The surface that the nanobody covered on the Apple domain-containing protein from Mameliella had three parts: a loop bearing acidic residues, one face of a helix, and a strand near the end of the chain. All structures and binding effects described here were computed, and however plausible, they remain unmeasured predictions.

Target sequence: MKRFSTLAAAALICFSAPAFAEDAPEKCWQSAVSTILSNDNDNHTGYATCLAACEADEACAAWNFRPHSFDSSMAGHCQLLGDVYKTEASDRAFCGKIAR

Starting nanobody sequence: EVQLVESGGGLVQPGGSLTLSCAASGFTFSYAFMAWYRQAPGKKRELVAGIYSNGNPFYMDSVKGRFTISRDNAKNSVYLQMNSLRAEDTAVYYCATVLRSGGLVRFVWGQGTLVTVSS

Predicted structure:
């Protein structure tokens, strides 16, 4: 007996979360277990290029971006991590983990 | 299902111009960060330009002043106007966005459109 299996429902529950693409990354800062790949204070004026730098480096698991304290048009702090120990809320920074 | 479909690639002479388009579906486009990447033969894919949901653009130094990114939220589309094209701009161009789930971020890519700059 051939049955169309509806098991698709079991394995692929993308809950009501349509993929959402939003500019507002989580406001947080992440601590590494052991691997900080880089700290760059010169080349990133927004989170998106920091995020992109993490994506471009296959060793990068996570990124942190803190805008410049006094002038958000100036370069902020982009930190790339090879691992994450802990994520903490922050009102001054943005962070995320790259899903590959 | 998120889909990004690029179009507008082709063969163009140095100094020429070309407009790339990306049609997006499967997500709320007006909230999304959108970007163009490119990949030349034998090289890693690299960021070219991006545009935040509020319309604020940014460009990598290699294309600043020559390329313009824009978006049309009514058409769920992002565009890349490429002027003063050079041989080194030859690449497959990819439209991209990021999906977020809690603290996880995943890039989504289109299939790419080939731009060849050659005399």
């Amino acid at each position: 007996m051939k049955r169309f299996s509806t098991l698709a429902a079991a394995a692929l529950i993308c809950f009501s979360a349509p993929a959402f693409a939003e500019d507002a990354p989580e406001k947080c800062w992440q601590s590494a277990v052991s691997t900080i790949l880089s700290n760059d204070n010169d080349n990133h004026t927004g989170y998106a290029t920091c995020l992109a730098a993490c994506e471009a480096d296959e060793a990068c698991a996570a990124w942190n971006f803190r805008p410049h304290s006094f002038d958000s048009s100036m370069a902020g702090h982009c930190q790339l991590l090879g691992d994450v120990y802990k994520t903490e809320a922050s009102d001054r920074a943005f962070c995320g983990k790259i899903a590959r | 299902e998120v889909q990004l479909v690029e179009s507008g690639g082709g063969l163009v002479q140095p100094g020429g111009s070309l407009t790339l388009s990306c049609a997006a579906s499967g997500f709320t486009f007006s909230y999304a960060f959108m970007a163009w990447y490119r990949q030349a033969p034998g090289k890693k894919r690299e960021l070219v330009a991006g545009i935040y949901s509020n319309g604020n653009p940014f460009y990598m130094d290699s294309v600043k002043g020559r390329f313009t990114i824009s978006r049309d939220n009514a058409k769920n589309s992002v565009y890349l106007q490429m002027n003063s094209l050079r041989a080194e701009d030859t690449a497959v161009y990819y439209c991209a966005t990021v999906l977020r789930s809690g603290g996880l971020v995943r890039f989504v890519w289109g299939q790419g459109t080939l731009v060849t700059v050659s005399s």

Residues were numbered sequentially along each chain, not by an antibody scheme. In the starting complex, the binder's CDR1 and CDR2 loops gathered around target Asp23 in the loop and Ala48 in the helix. CDR3 touched the same loop, lay against target Leu51 and Glu55 in the helix, and paired its backbone with target Lys97 and Ala99 in the strand. Each variant carried replacements in the binder and was compared with the template, the best design up to that point.

The first variant combined p.Gly26Trp with p.Ala32Gln and was predicted to bind worse than the starting design. Binder position 26 made no lasting contact with either residue in place. Ala32 had grazed target Ala21, Glu22 and Asp23, whereas glutamine brushed only Asp23. The binder shifted and lost packing on target Ala21 and its backbone hydrogen bond to Phe20, possibly because the longer side chain crowded the loop.

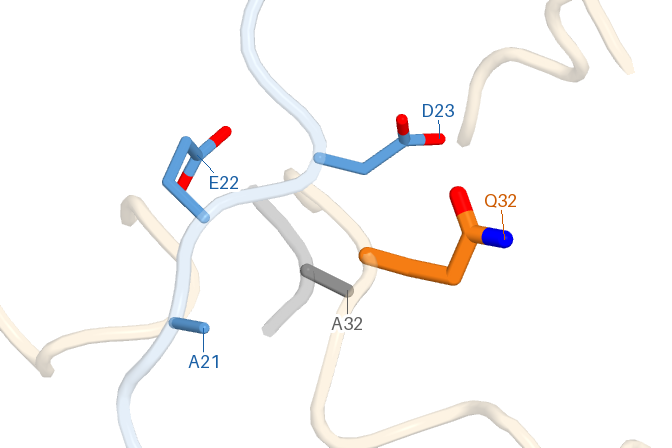
The p.Ala32Gln site beside target Ala21, Glu22 and Asp23, with the old side chain gray, the new one orange and target residues blue. These views use one predicted model apiece and draw its polar contacts as dashes; the description keeps to bonds found in a majority of the models.

With p.Val98Ile and p.Arg100Thr, predicted affinity rose, and this variant became the template. In CDR3, isoleucine kept valine's contact with target Leu51 and also reached Pro25. Arg100 had rested on that proline and shared a backbone hydrogen bond with target Phe20; threonine bonded to the backbone of Ala21 instead. Fuller nonpolar packing may have helped, although the two replacements were not tested apart.

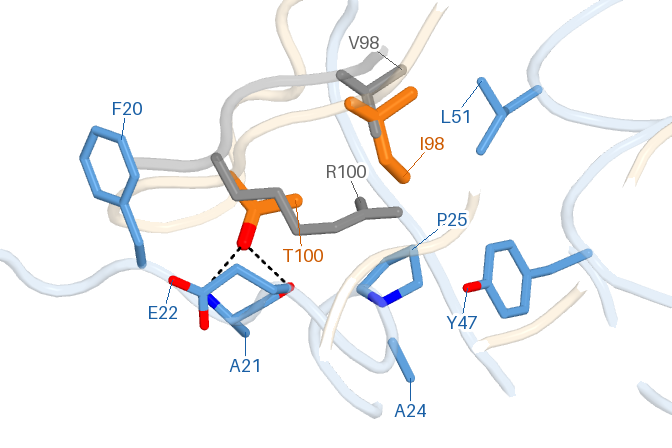
The p.Arg100Thr and p.Val98Ile sites with target Phe20, Ala21, Pro25 and Leu51.

The pair p.Thr28Ile and p.Phe58Ile underperformed in silico. Binder position 28 only skimmed target Glu22, before and after. In CDR2, Phe58 had covered target Ala48 and Thr49, while isoleucine reached Thr49 alone, suggesting that a broad ring suited these small helical residues better than a branched chain.

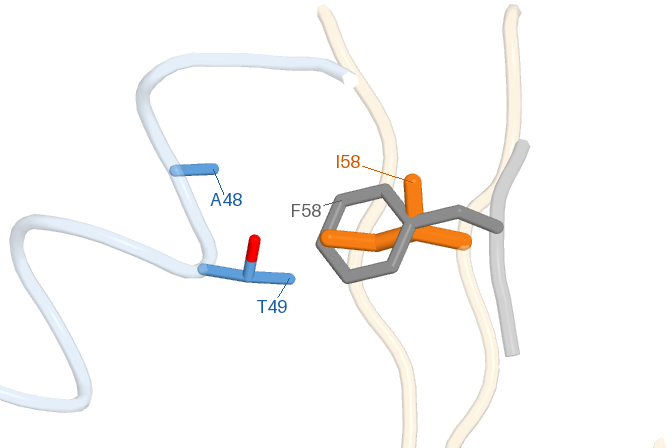
The p.Phe58Ile site with target Ala48 and Thr49.

Introducing p.Thr100Arg, p.Ser101Glu and p.Val105Ser made predicted affinity fall sharply. Arginine formed a salt bridge with target Glu22, but binder Tyr31 lost its packing there. Position 101 moved from target Phe20 to Ala19, and Ser105 kept valine's backbone bonds to the target strand. These contacts did not explain so large a loss, though placing a small polar residue near a nonpolar part of the target may have contributed.

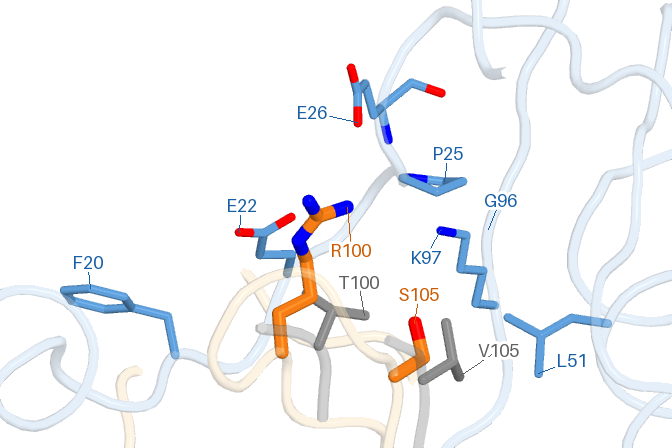
The p.Thr100Arg and p.Val105Ser sites with target Phe20, Glu22, Leu51 and Lys97.

A variant bearing p.Thr100Ser and p.Val105Tyr outperformed the template in silico and replaced it. Val105 had held target Lys97 and Ala99 through its backbone. Tyrosine preserved that pairing, packed against target Leu51, Trp63 and Gly96, and hydrogen-bonded to the backbone of Glu26. Meanwhile, position 100 traded its bond to target Ala21 for a backbone bond to Phe20. A ring with a polar tip seemed well matched to a nonpolar patch edged by backbone, but the gain belonged to the pair.

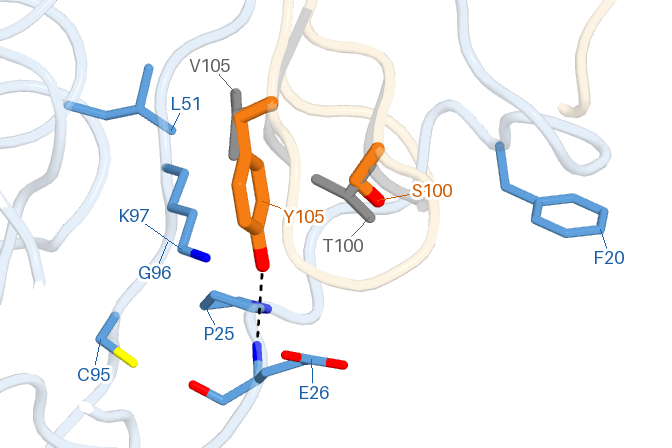
The p.Val105Tyr and p.Thr100Ser sites with target Phe20, Glu26, Leu51 and Gly96, the old binder overlaid on the new pose.

Next came p.Ala32Asn with p.Leu104Trp, a combination predicted to bind worse. Ala32 had sat against target Ala21, whereas asparagine only brushed Phe20 and Asp23, and binder Phe27 and Leu99 also let go of Ala21. Tryptophan kept leucine's contacts with target Lys97 and Ala99 and added Ile98 between them, but gave up Ile13 and Phe15. As with glutamine, a larger residue at binder position 32 accompanied a looser hold on the loop.

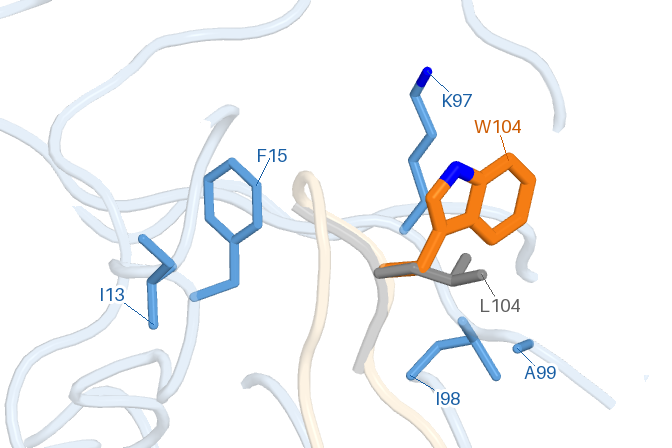
The p.Leu104Trp site with target Ile13, Phe15, Lys97, Ile98 and Ala99.

Together, p.Phe58Thr, p.Leu104Glu and p.Tyr105Arg caused a steep fall in predicted affinity. The complex could not be modelled reliably, so the new contacts were unknown. The old side chains had packed against the target's helix and strand, and exchanging all three for polar or charged ones probably removed too much nonpolar surface.

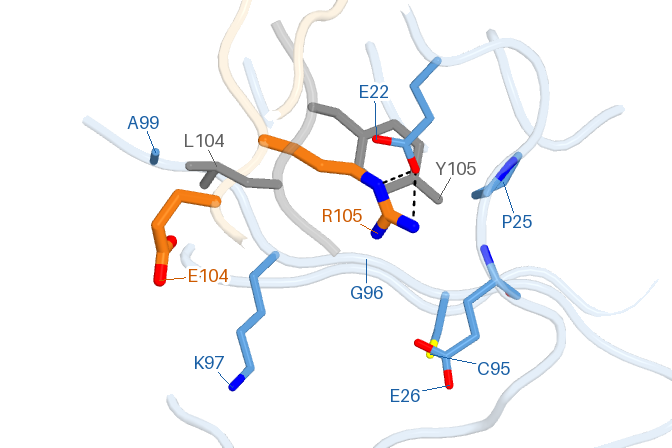
The p.Tyr105Arg and p.Leu104Glu sites with target Glu26, Gly96, Lys97 and Ala99.

The variant with p.Ser101Ile and p.Leu104Ile underperformed the template in silico. Ser101 had touched target Phe15 and Ala19 and hydrogen-bonded to the backbone of Ala17 and Pro18; isoleucine, which has no hydroxyl, merely grazed Phe20. At position 104, isoleucine retained target Ala99 but lost Ile13, Phe15 and Lys97. Hydrophobic character alone was apparently not enough in this part of CDR3.

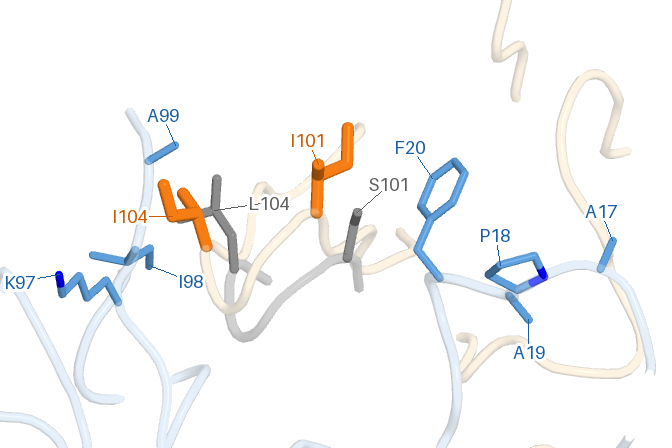
The p.Leu104Ile and p.Ser101Ile sites with target Ala17, Pro18, Phe20, Lys97 and Ala99.

After p.Phe33Tyr, p.Ser100Thr and p.Phe107Tyr, predicted affinity rose, and all three were carried forward in a new template. Tyr33 lay against target Asp23 and Ala48, as phenylalanine had. Thr100 kept the backbone pairing with target Phe20 and added a side-chain hydrogen bond to the same backbone. Tyr107 stayed on target Leu51 and Glu55 but left Ala52. The added bond was a plausible source of the gain, though no replacement was isolated.

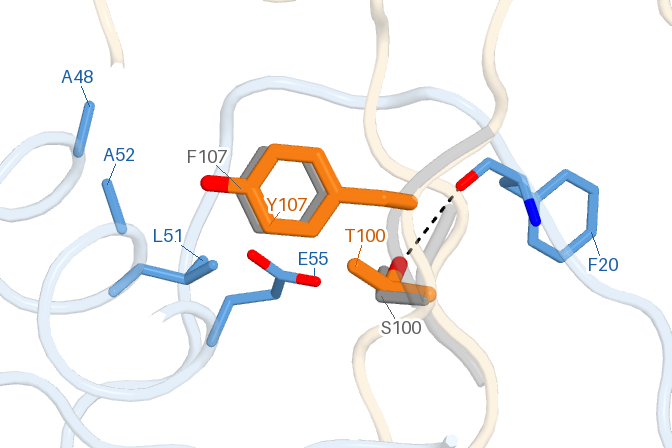
The p.Phe107Tyr and p.Ser100Thr sites with target Phe20, Leu51, Ala52 and Glu55.

A variant combining p.Tyr33Arg, p.Leu104Lys and p.Tyr105Ser was predicted to bind far worse. No dependable pose emerged. Serine presumably could not span target Leu51, Trp63 and Gly96 as tyrosine had, and lysine put a positive charge where leucine had touched target Lys97. Any attraction between the new arginine and target Asp23 evidently did not compensate.

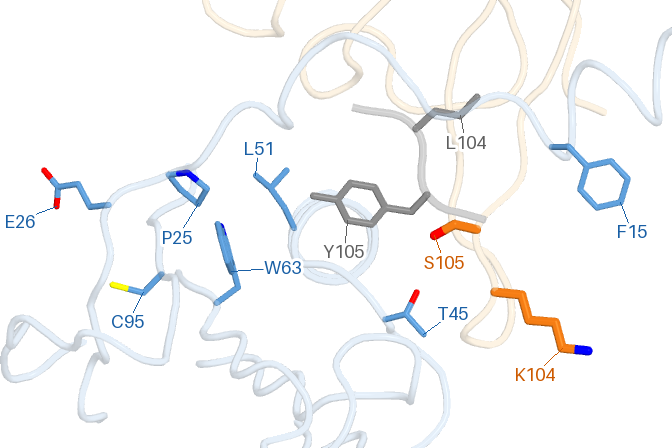
The p.Tyr105Ser and p.Leu104Lys sites with target Phe15, Glu26, Leu51 and Trp63.

In CDR2, p.Tyr52Arg and p.Ser53Lys brought a large fall in predicted affinity. Tyr52 had bridged target Asp23, Tyr47 and Ala48 and bonded to the Ala48 backbone, while Ser53 had held Asp23 through both backbone and hydroxyl. The new side chains lay against target Glu22, and lysine formed a salt bridge with Asp23. Complementary charge seemed a poor substitute for the ring's packing and the close hydrogen bonds.

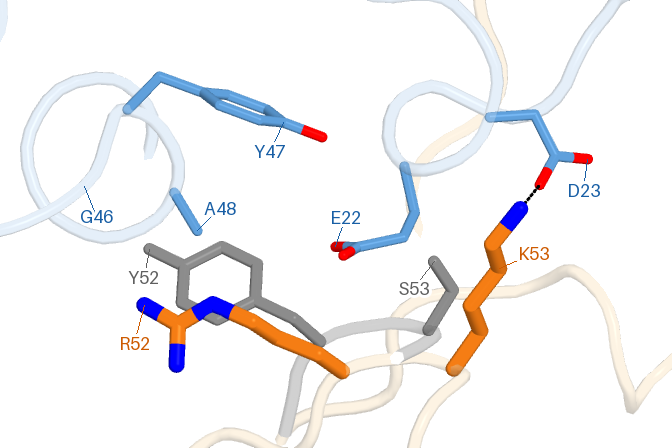
The p.Tyr52Arg and p.Ser53Lys sites with target Glu22, Asp23, Tyr47 and Ala48.

The combination of p.Tyr33Trp and p.Tyr52Leu greatly underperformed in silico. Position 33 left target Asp23 and Ala48 for Ala21 and Leu51, and Leu52 kept only a glancing contact with Asp23. Binder Ile98 gained a backbone bond to target Ala21, but binder Tyr31 lost its hold on Glu22 and Asp23. The two tyrosines appeared better shaped for the junction of the target's loop and helix.

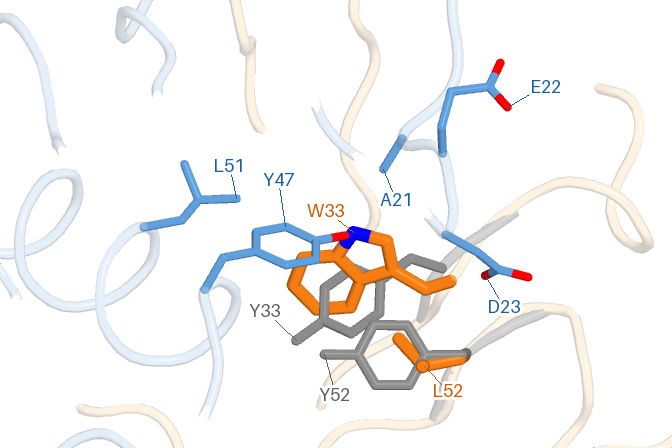
The p.Tyr33Trp and p.Tyr52Leu sites with target Ala21, Asp23 and Leu51, the old binder overlaid on the new pose.

When p.Ala32Asn was paired with p.Leu104Lys, the nanobody was predicted to bind much worse. It adopted a different pose, in which Asn32 had no stable partner to replace target Ala21, and Lys104 had left target Lys97 and Ala99 to skim Ala24. Crowding at the loop and charge repulsion at the strand were both possible causes.

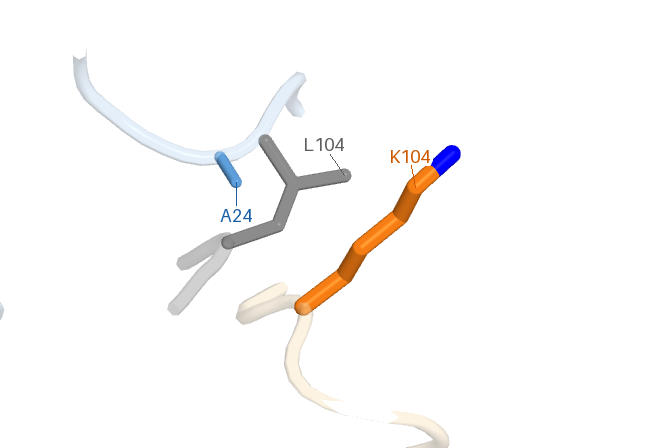
The p.Leu104Lys site with target Ala24, the old binder overlaid on the new pose.

With p.Ser53Asn and p.Ile98Trp, predicted affinity fell steeply. Asparagine still hydrogen-bonded to target Asp23, and tryptophan extended isoleucine's contact with target Leu51 to Tyr47 and Ala48. However, binder Phe27 and Tyr31 lost their contacts with the target loop. The bulky indole may have gained helix surface at the price of displacing CDR1.

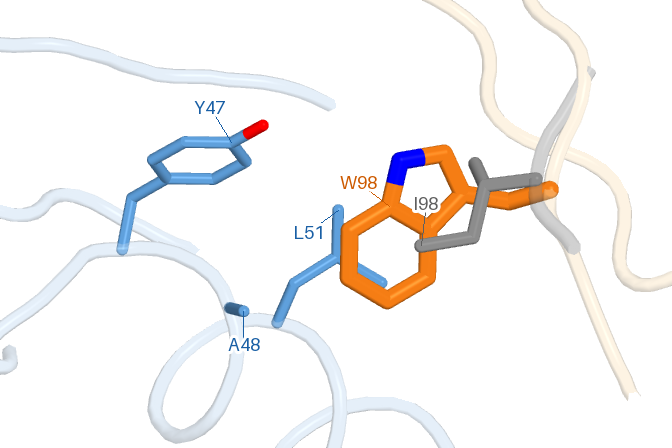
The p.Ile98Trp site with target Tyr47, Ala48 and Leu51.

The triple replacement p.Tyr33Glu, p.Tyr52Gly and p.Tyr105Val underperformed by a wide margin in silico. Its position on the target was too uncertain to assign contacts. Valine at 105 had supported a defined pose in earlier templates, so the loss of the rings around target Asp23 and Ala48 probably contributed, as might a new negative charge beside that aspartate.

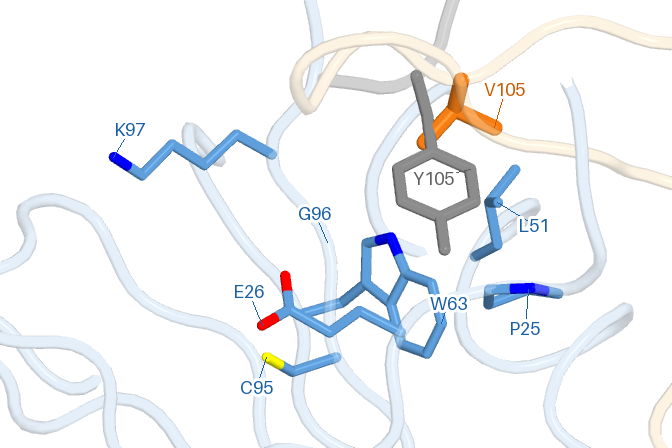
The p.Tyr105Val site with target Glu26, Leu51, Trp63 and Gly96.

Carrying p.Tyr31Arg, p.Thr100Arg and p.Tyr105Thr, the next variant was predicted to bind far worse. All three positions kept their backbone pairing. Position 31 lost its packing on target Glu22, while Arg100 formed a salt bridge there but gave up threonine's side-chain bond to Phe20. Thr105 touched target Leu51 without reaching Trp63, Gly96 or Glu26. Again, a salt bridge did not appear to offset lost side-chain fit.

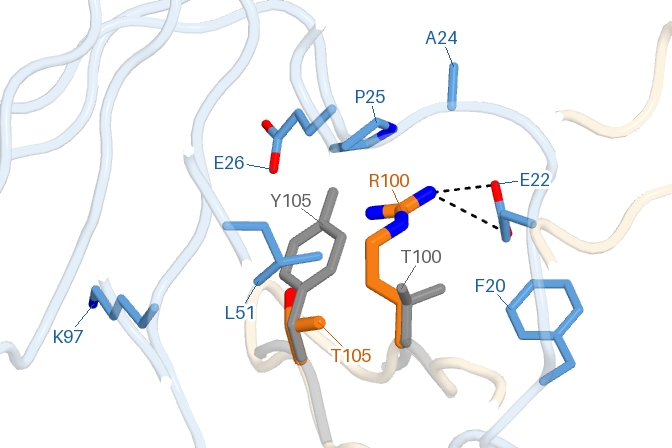
The p.Tyr105Thr and p.Thr100Arg sites with target Phe20, Glu22, Pro25 and Leu51.

For p.Ala32Trp with p.Tyr105Asp, the fall in predicted affinity was large. The binder could not be placed with confidence. Tryptophan was probably too big for alanine's place against target Ala21, and aspartate would have been costly to bury beside target Leu51 and Trp63.

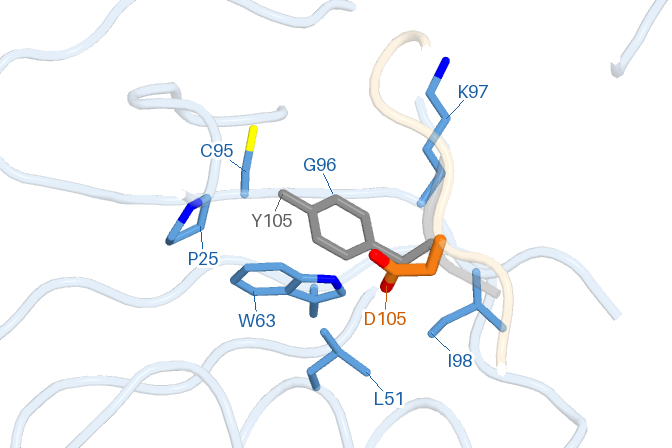
The p.Tyr105Asp site with target Leu51, Trp63 and Gly96, the variant overlaid on the template's pose.

The replacements p.Tyr31Lys and p.Tyr107Trp gave a variant that strongly underperformed in silico. Lysine kept the backbone bond to target Asp23 but lost tyrosine's packing on Glu22. Tryptophan retained target Leu51 and Glu55 and added Ala52. Elsewhere, binder Tyr52 and Ser101 lost hydrogen bonds to target Ala48 and Ala17, respectively. These modest changes only partly explained the size of the effect.

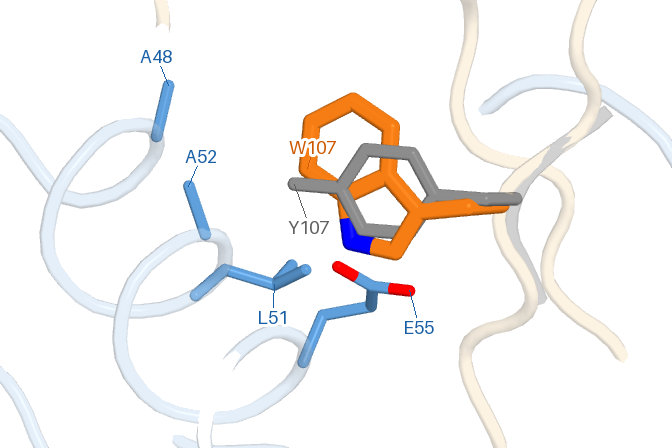
The p.Tyr107Trp site with target Ala48, Leu51, Ala52 and Glu55.

Combining p.Phe58Asn with p.Tyr105Ser produced a variant predicted to bind much worse. Asparagine only grazed target Thr49, where phenylalanine had covered both it and Ala48. Serine kept the strand pairing and target Leu51 but lost Trp63, Gly96 and Glu26. The binder shifted and CDR1 shed contacts with the target loop, suggesting that one or both rings had steadied the wider interface.

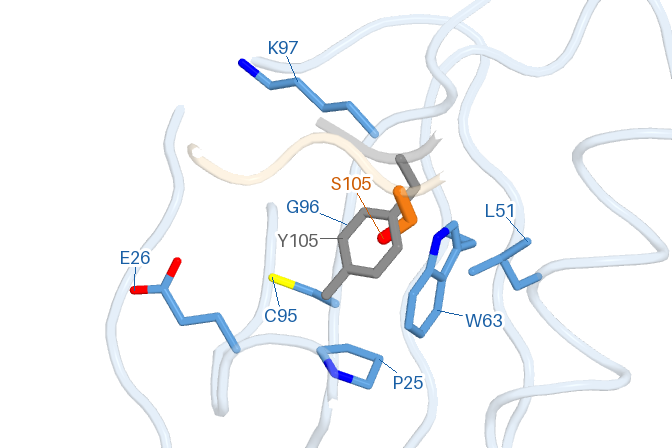
The p.Tyr105Ser site with target Glu26, Leu51, Trp63, Gly96 and Lys97.

The best design overall was the template formed by p.Phe33Tyr, p.Ser100Thr and p.Phe107Tyr. Relative to the start, it carried p.Phe33Tyr, p.Val98Ile, p.Arg100Thr, p.Val105Tyr and p.Phe107Tyr, and it was predicted to bind far better. Its interface was modelled with confidence and included a salt bridge from binder framework residue Arg45 to target Glu55.

Final nanobody sequence: EVQLVESGGGLVQPGGSLTLSCAASGFTFSYAYMAWYRQAPGKKRELVAGIYSNGNPFYMDSVKGRFTISRDNAKNSVYLQMNSLRAEDTAVYYCATILTSGGLYRYVWGQGTLVTVSS

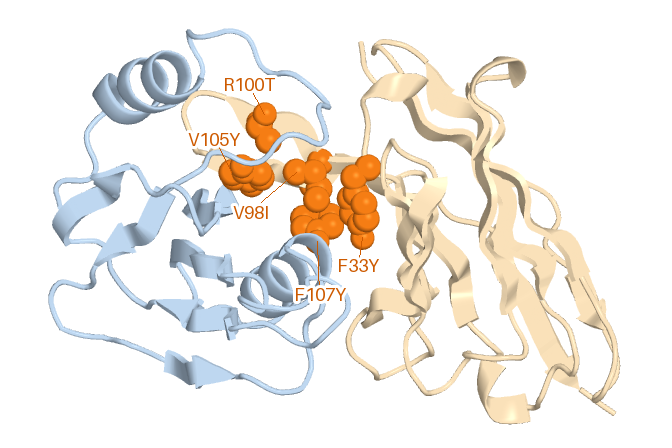
The whole final complex, with the target pale blue, the binder pale orange and side chains that differ from the start as orange spheres.

On this target, the predictions favored a CDR3 whose backbone paired with the strand through binder Gly103 and Tyr105, with the tyrosine ring against target Leu51, Trp63 and Gly96. They favored leucine at binder position 104, a medium nonpolar residue at 98 and tyrosine or phenylalanine at 107. Along the target's loop, small hydroxyl-bearing residues were preferred at binder positions 53, 100 and 101, and alanine at 32. Aromatic rings at binder positions 31, 33, 52 and 58 covered the adjoining loop and helix.

The predictions disfavored small polar or charged residues at binder position 105, charge at 104, larger residues at 32, tryptophan at 98, and long basic side chains in place of closely fitting ones beside the acidic loop. Because every variant carried several replacements, each preference was an inference, but together they favored aromatic packing and hydrogen bonds to the target's backbone and Asp23 over added charge.